# Substitutions in a minibinder against a pyridoxamine 5'-phosphate oxidase domain protein

A tryptophan on a loop was the most distinctive residue of this site, which also included tyrosines, a methionine-bearing helix and several polar loops. The target was a pyridoxamine 5'-phosphate oxidase N-terminal domain-containing protein from an Actinomycetota bacterium, and its partner was a helical minibinder of 78 residues.

Target sequence: MNLLDFASKEYVILTTYKRDGTPIPTVVWIAQHENYLVVTTSNNAGKVKRIRNNSEVTLCETNRSGTERLTEEFVAQGYEVLDEKEKLSGVSAIRSKYGAVGKAMTQGPMDNRSILKITELTE

Starting binder: QPFYANARDTSPEYRRLARRLEATLREMRRRGIGPELDRGIALVEAPFENGDMQLDTLKHVLAFFERELRRVIAAQAQ

A model of the two together, with the target as the first chain:
Amino acid sequence: MNLLDFASKEYVILTTYKRDGTPIPTVVWIAQHENYLVVTTSNNAGKVKRIRNNSEVTLCETNRSGTERLTEEFVAQGYEVLDEKEKLSGVSAIRSKYGAVGKAMTQGPMDNRSILKITELTE
Amino acid sequence: QPFYANARDTSPEYRRLARRLEATLREMRRRGIGPELDRGIALVEAPFENGDMQLDTLKHVLAFFERELRRVIAAQAQ
């Protein structure tokens, strides 16, 4: 399984890590943009703070309720997107994947929203 | 528990609108809806980290589903 294979999944668990290594799994909306994945979330979400401290993340496909692991865990890296044009491109990718519901979920002030870029681990 | 039980926003306005969204989604499911709309509901109900749906997002999502419920009602009246 490759990183971009997650772009077609309905529900993905993104796991981020506290400073002490504690894993915090959350179900996220995820889409492909160029050769990486994007996740949109609230700018005050804990996953944004955790990624600033530790860029390691893991991805796993899950069911609607987030209770089953449907794929192996895939280790990747997450970064907060700071460039405004890149943020808008990321929102557009989410809207393309999720349609009218995705548009509803991404309306409102852009400064209330964070976009996370998920890439393969670099060595 | 309701999807908003762990929301960071604890204001009365947020709770009122979230209960209204919950009631709207429940009514849509009760009436019987097609698979596309059911998928949309499921995506909104997916577990989120606390605080992921801020008040402005909740307002937009509520307006969308209230509009969809009206369409379902109109279609079933024919």
């Amino acid at each position: 399984m490759n990183l971009l294979d997650f772009a077609s999944k309905e529900y993905v668990i993104l796991t981020t890590y506290k400073r002490d290594g504690t894993p915090i799994p959350t179900v996220v909306w995820i889409a492909q943009h160029e050769n990486y994945l994007v996740v949109t979330t609230s700018n005050n979400a804990g996953k944004v703070k955790r990624i600033r401290n530790n860029s390691e993340v893991t991805l796993c496909e899950t069911n609607r309720s987030g209770t089953e692991r449907l794929t192996e865990e895939f280790v990747a890296q997450g970064y907060e997107v700071l460039d405004e044009k890149e943020k808008l491109s990321g929102v557009s990718a989410i809207r393309s994947k999720y349609g009218a519901v995705g548009k509803a979920m991404t309306q409102g002030p852009m400064d209330n929203r964070s976009i996370l870029k998920i890439t393969e681990l670099t060595e | 528990q309701p999807f908003y039980a762990n929301a960071r926003d604890t204001s009365p306005e947020y709770r009122r609108l979230a209960r209204r969204l919950e009631a709207t989604l429940r009514e849509m499911r009760r009436r019987g809806i097609g698979p596309e709309l059911d998928r949309g509901i499921a995506l909104v109900e997916a577990p989120f980290e606390n605080g992921d749906m801020q008040l402005d997002t909740l307002k937009h999502v509520l307006a969308f589903f209230e509009r969809e419920l009206r369409r379902v009602i109109a279609a079933q009246a024919q």

Every structure and binding outcome here came from prediction, not measurement. Each variant was compared with the parent sequence, meaning the best design up to that point.

## R8S/V44F

The R8S/V44F variant underperformed the starting binder in silico. In a binder loop, Arg8 had grazed target Asn44, Ala45 and Gly46, whereas serine made no lasting contact. On helix 2, Phe44 rested against target Met105, where valine had only brushed Trp29 and Val101. Binder Gln54 lost its hydrogen bonds to target Ser42 and the Asn112 backbone, which may have outweighed the new packing.

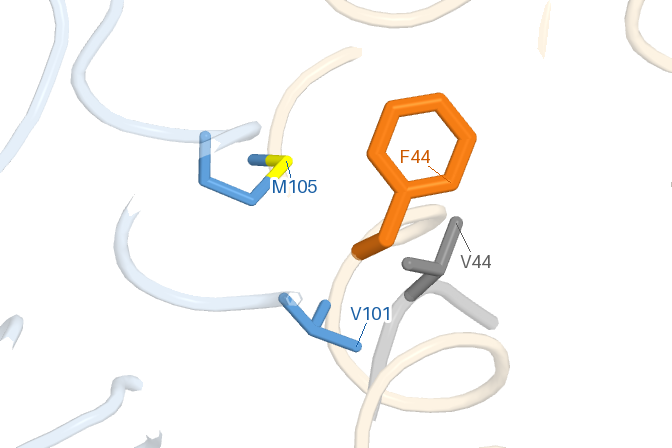
V44F beside target Val101 and Met105, with the old side chain gray, the new one orange and target residues blue. The close-ups each come from a single predicted structure, whose polar contacts are dashed; a bond that most other predictions lack is treated as absent in the text.

## G40S/A46T/H60Y

Computed binding went up with G40S/A46T/H60Y, which became the parent sequence. On helix 2, Ser40 and Thr46 turned glancing contacts into packing against target Val101 and Val27, respectively. On helix 3, Tyr60 gave up histidine's hydrogen bond to target Gln107 but lay against both Gln107 and Gly108. Binder Leu43 also gained contact with target Glu10 and Val101. The larger side chains plausibly filled gaps, although none could be credited alone.

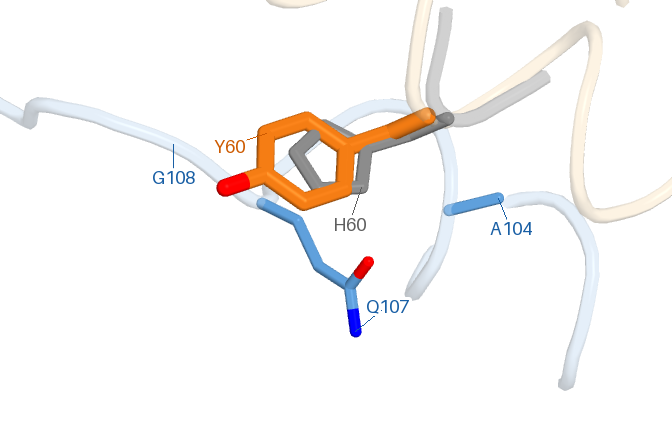
H60Y with target Ala104, Gln107 and Gly108.

## D52G/D56L/V61N

D52G/D56L/V61N came out far behind in the prediction, with no reliable bound arrangement. The binder's loop residue Asp52 had formed a hydrogen bond to target Thr41 and a salt bridge to Lys47. On helix 3, Asp56 had contacted target Pro109 and Asn112, and Val61 had packed against target Ala104 and Met105. Removing the loop's polar contacts or placing an amide against nonpolar surface could each have been costly.

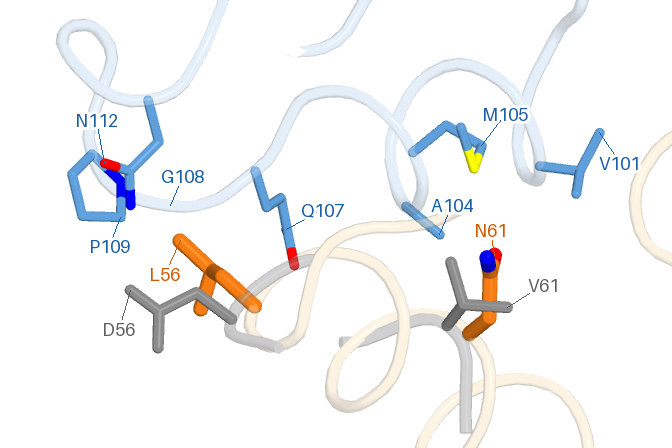
D56L and V61N laid onto the parent's pose, near target Ala104, Met105, Pro109 and Asn112.

## E49Q

E49Q left computed binding about level and was not kept. Neutralizing this helix 2 glutamate removed its salt bridge to target Arg64, and glutamine found no stable partner. Binder Asp38 paired with the arginine instead, perhaps compensating.

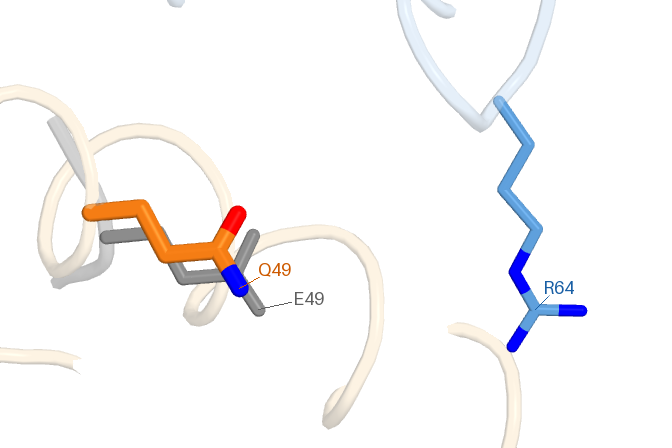
E49Q with target Arg64.

## P47A/Y60H

The P47A/Y60H pair was computed to be unfavorable. Pro47 on helix 2 had packed against target Met105, which alanine only skimmed. Restoring binder His60 kept contact with target Gln107 but lost Gly108, and binder Glu45 lost its salt bridge to target Arg64. Thinner packing at either substituted position was a plausible cause.

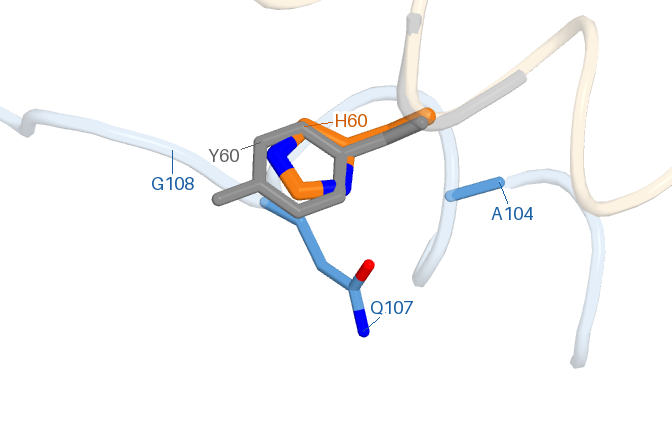
Y60H with target Ala104, Gln107 and Gly108.

## V61L/F64R/F65W

With V61L/F64R/F65W, computed binding fell sharply, and the binder could not be placed with confidence. The original helix 3 residues had together covered target Ala100, Val101, Ala104 and Met105. Arginine brought charge to this nonpolar patch, while leucine and tryptophan may have crowded it.

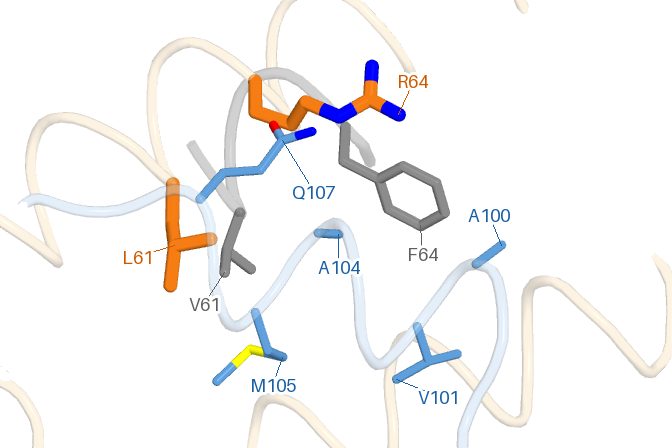
F64R and V61L near target Ala100, Val101, Ala104 and Met105.

## R8K/L43F/V61A

R8K/L43F/V61A greatly underperformed in silico and gave no trustworthy complex. Leu43 on helix 2 had nestled among target Glu10, Tyr11, Trp29, Tyr98 and Val101, with a backbone hydrogen bond to Trp29. A rigid phenyl ring may have fitted poorly there. Alternatively, shortening binder Val61 or disturbing binder Arg8's contact with target Asn44 could have contributed.

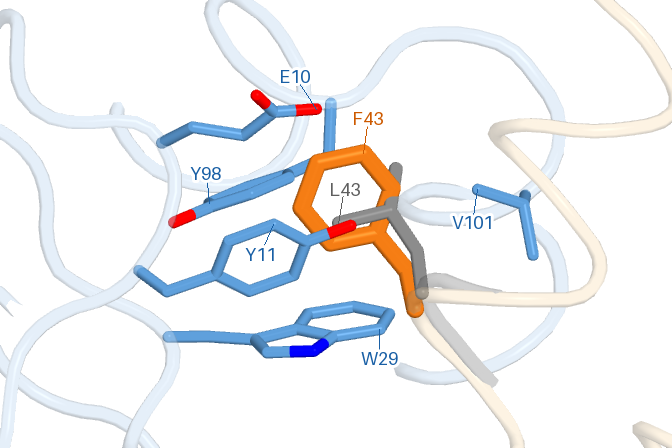
L43F among target Glu10, Tyr11, Trp29, Tyr98 and Val101.

## P47V/D56V

P47V/D56V came out far ahead in the prediction and became the parent sequence. Binder Val47 kept proline's contact with target Met105 and added Trp29. Binder Val56 packed against target Asn112, replacing aspartate's hydrogen bond to that residue and its contact with Pro109. Binder Asn50 also gained packing against target Thr26. A branched hydrocarbon spanning the tryptophan and methionine offered a reasonable explanation, but the two substitutions were never separated.

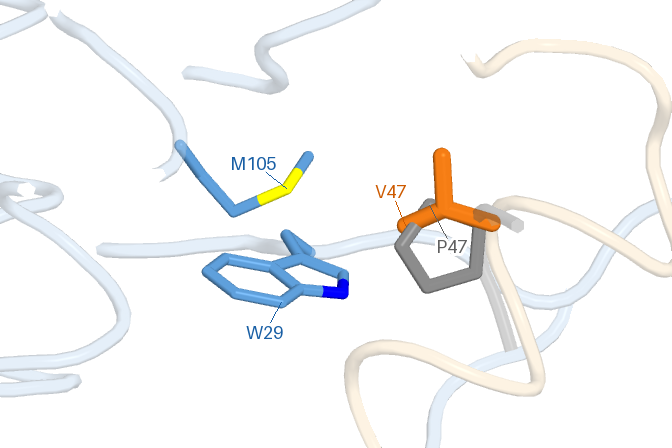
P47V with target Trp29 and Met105.

## V44A/Q54E/V56A

V44A/Q54E/V56A was computed to be strongly unfavorable. In the binder loop, Gln54 had hydrogen-bonded to target Asn43 and Asn44, whereas glutamate, whose charged side chain cannot donate hydrogen bonds, bonded to Ser42. Binder Ala56 scarcely reached target Asn112, and binder position 44 remained marginal. The altered bonding and reduced packing may both have mattered.

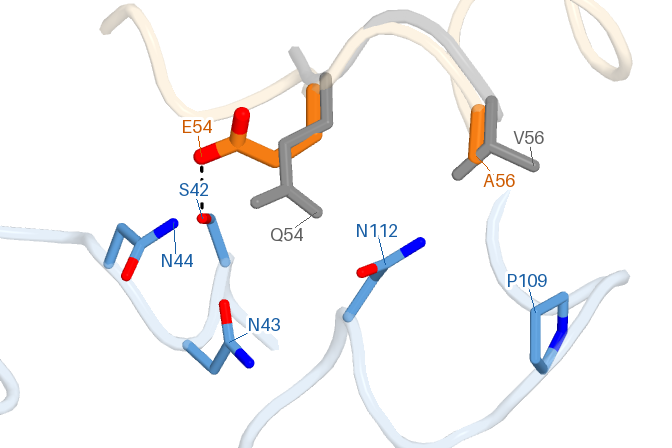
Q54E and V56A near target Ser42, Asn43, Asn44 and Asn112.

## T57V/F64D

Computed binding dropped steeply with T57V/F64D, leaving the binder's placement uncertain. On helix 3, Thr57 had touched target Met105, and Phe64 had covered target Ala100, Val101 and Ala104. Valine roughly preserves threonine's shape, so exchanging the aromatic ring for a small acid was the likelier, though unproven, cause.

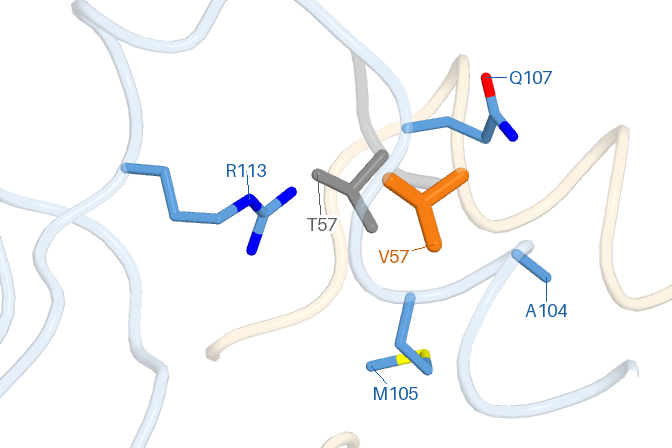
T57V near target Ala104, Met105 and Gln107.

## T24V/A42E/E49D

T24V/A42E/E49D roughly tied with the parent sequence in the prediction and was not carried forward. Position 24 on helix 1 had no steady target contact before or after. On helix 2, Glu42 hydrogen-bonded to target Tyr11 and leaned on Arg64, both of which alanine had only grazed. Binder Asp49 preserved the salt bridge to that arginine. The added contacts brought no evident benefit, for reasons the structure left unclear.

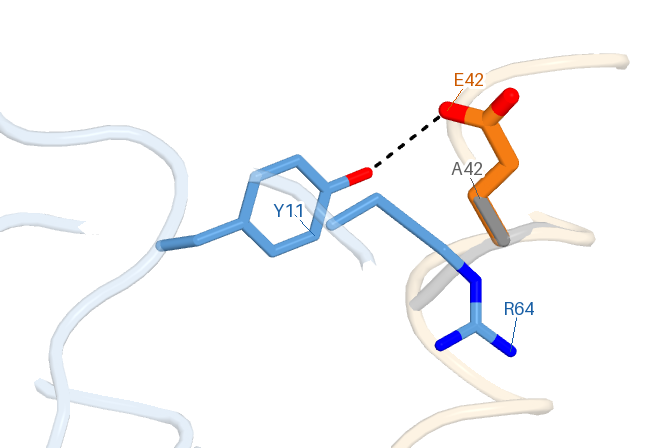
A42E with target Tyr11 and Arg64.

## R8A

R8A was computed to be about neutral, so the parent sequence stayed. Binder Arg8 had sat near the similarly charged target Lys49, while alanine made no persistent contact. Any repulsion relieved was apparently minor.

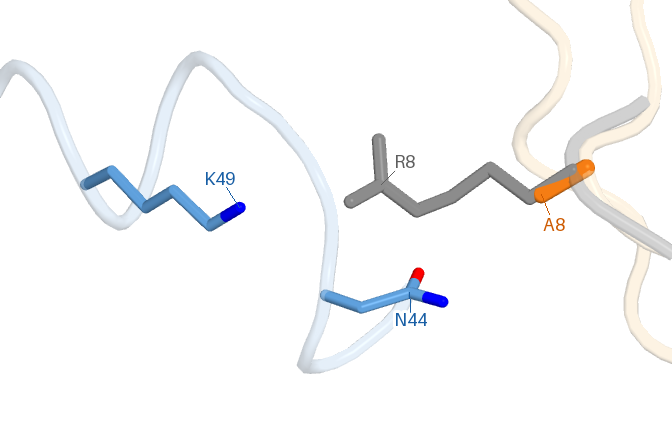
R8A with target Asn44 and Lys49.

## R39M/L43A/T46N

The R39M/L43A/T46N variant fell far behind in silico, without a dependable docking arrangement. On helix 2, Arg39 had formed a salt bridge to target Glu10, which methionine could not replace. Binder Ala43 lacked leucine's reach toward the target's aromatic rings, and binder Asn46 put an amide where threonine had met target Tyr11, Val27 and Arg64. Any of these could have undermined the interface.

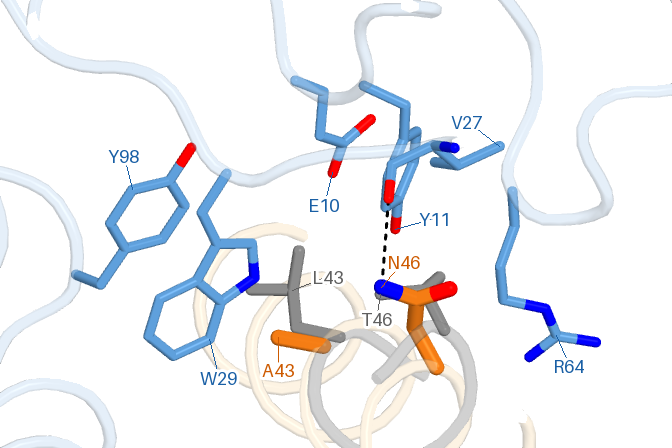
L43A and T46N near target Tyr11, Val27, Trp29, Arg64 and Tyr98.

## L43E/V47T

L43E/V47T sent computed binding far down, and no convincing complex emerged. Binder Leu43 and Val47 had both packed against target Trp29. Burying a carboxylate and a hydroxyl there would probably have cost hydration without adequate polar partners in return.

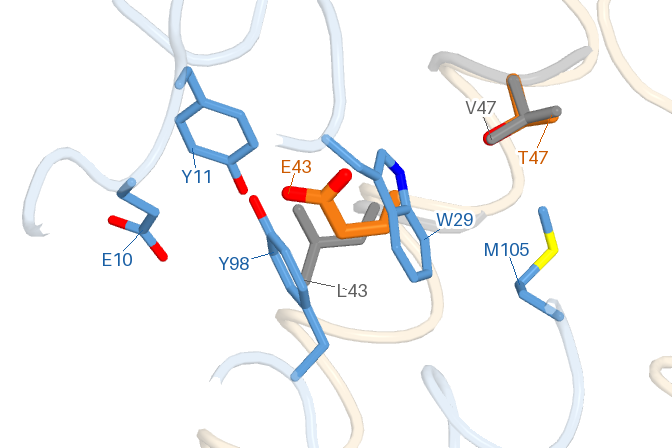
L43E and V47T laid onto the parent's pose, near target Tyr11, Trp29, Tyr98 and Met105.

## V56S/Y60K/V61F

V56S/Y60K/V61F underperformed by a wide margin in silico, with the binding geometry unresolved. The replaced helix 3 residues had packed against target Asn112, Gln107 with Gly108, and Met105, respectively. Serine offered less nonpolar surface, lysine lacked a flat ring, and phenylalanine may have been too bulky, but their separate effects were unknown.

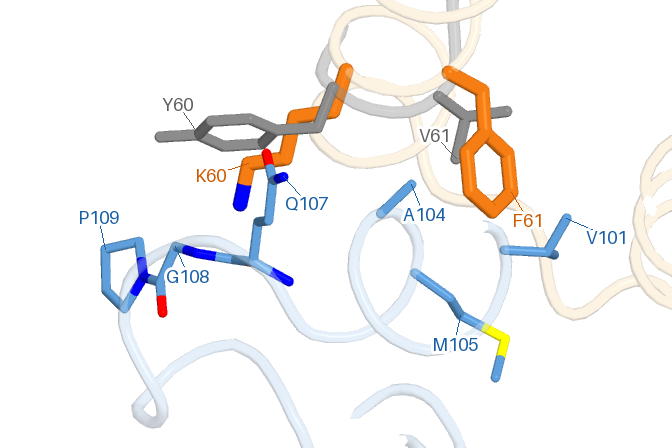
Y60K and V61F near target Ala104, Met105, Gln107 and Gly108.

## N50E

N50E outperformed the parent sequence in silico and was kept. On helix 2, Glu50 retained asparagine's packing against target Thr26 and its hydrogen bond to the Val27 backbone, and added packing against Val27. Binder Asp52 traded its salt bridge to target Lys47 for packing against Thr41 and hydrogen bonds to Ser42. The predicted gain belonged to this single substitution, perhaps through its longer reach and the rearranged loop contacts.

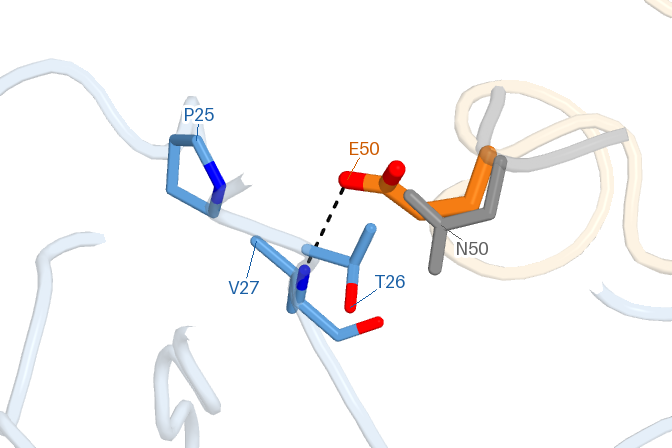
N50E with target Pro25, Thr26 and Val27.

## The resulting design and the target's preferences

The best design carried G40S/A46T/P47V/N50E/D56V/H60Y. It came out far ahead of the starting binder in the prediction, with a confidently modelled interface.

Final binder: QPFYANARDTSPEYRRLARRLEATLREMRRRGIGPELDRSIALVETVFEEGDMQLVTLKYVLAFFERELRRVIAAQAQ

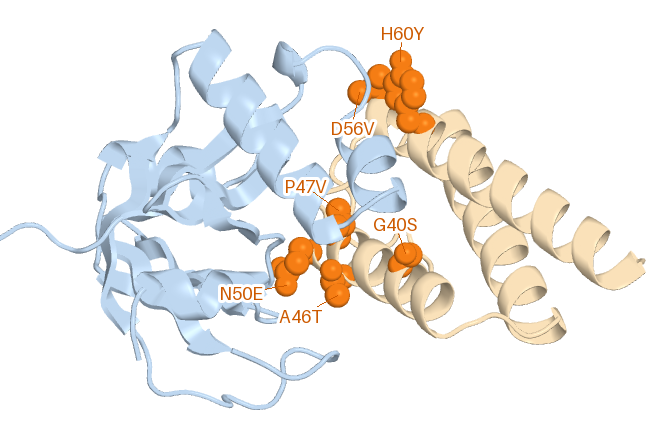
The whole final complex, with the target pale blue, the binder pale orange and side chains that differ from the start as orange spheres.

The predictions favored medium-sized aliphatic side chains, binder Leu43 and Val47, against target Trp29, supported by small Ser40 and Thr46 on the same binder helix. They also favored a nonpolar face, including binder Val61, Phe64 and Phe65, over the target helix from Ala100 to Met105. Nearby, binder Tyr60 supplied a ring against target Gln107 and Gly108, and binder Val56 supplied compact packing against target Asn112.

Among polar contacts, the favored design placed binder Glu50 at the target Val27 backbone, binder Asp52 and Gln54 along target Thr41 to Asn43, and binder Arg39 opposite target Glu10. Binder positions 8 and 49 each tolerated losing their charge.

The predictions disfavored variants that put charge at binder positions 43 or 64, changed the size of Leu43, replaced Val61 or Tyr60, or shrank Val56. Because those substitutions always came in groups, each warning remained an inference.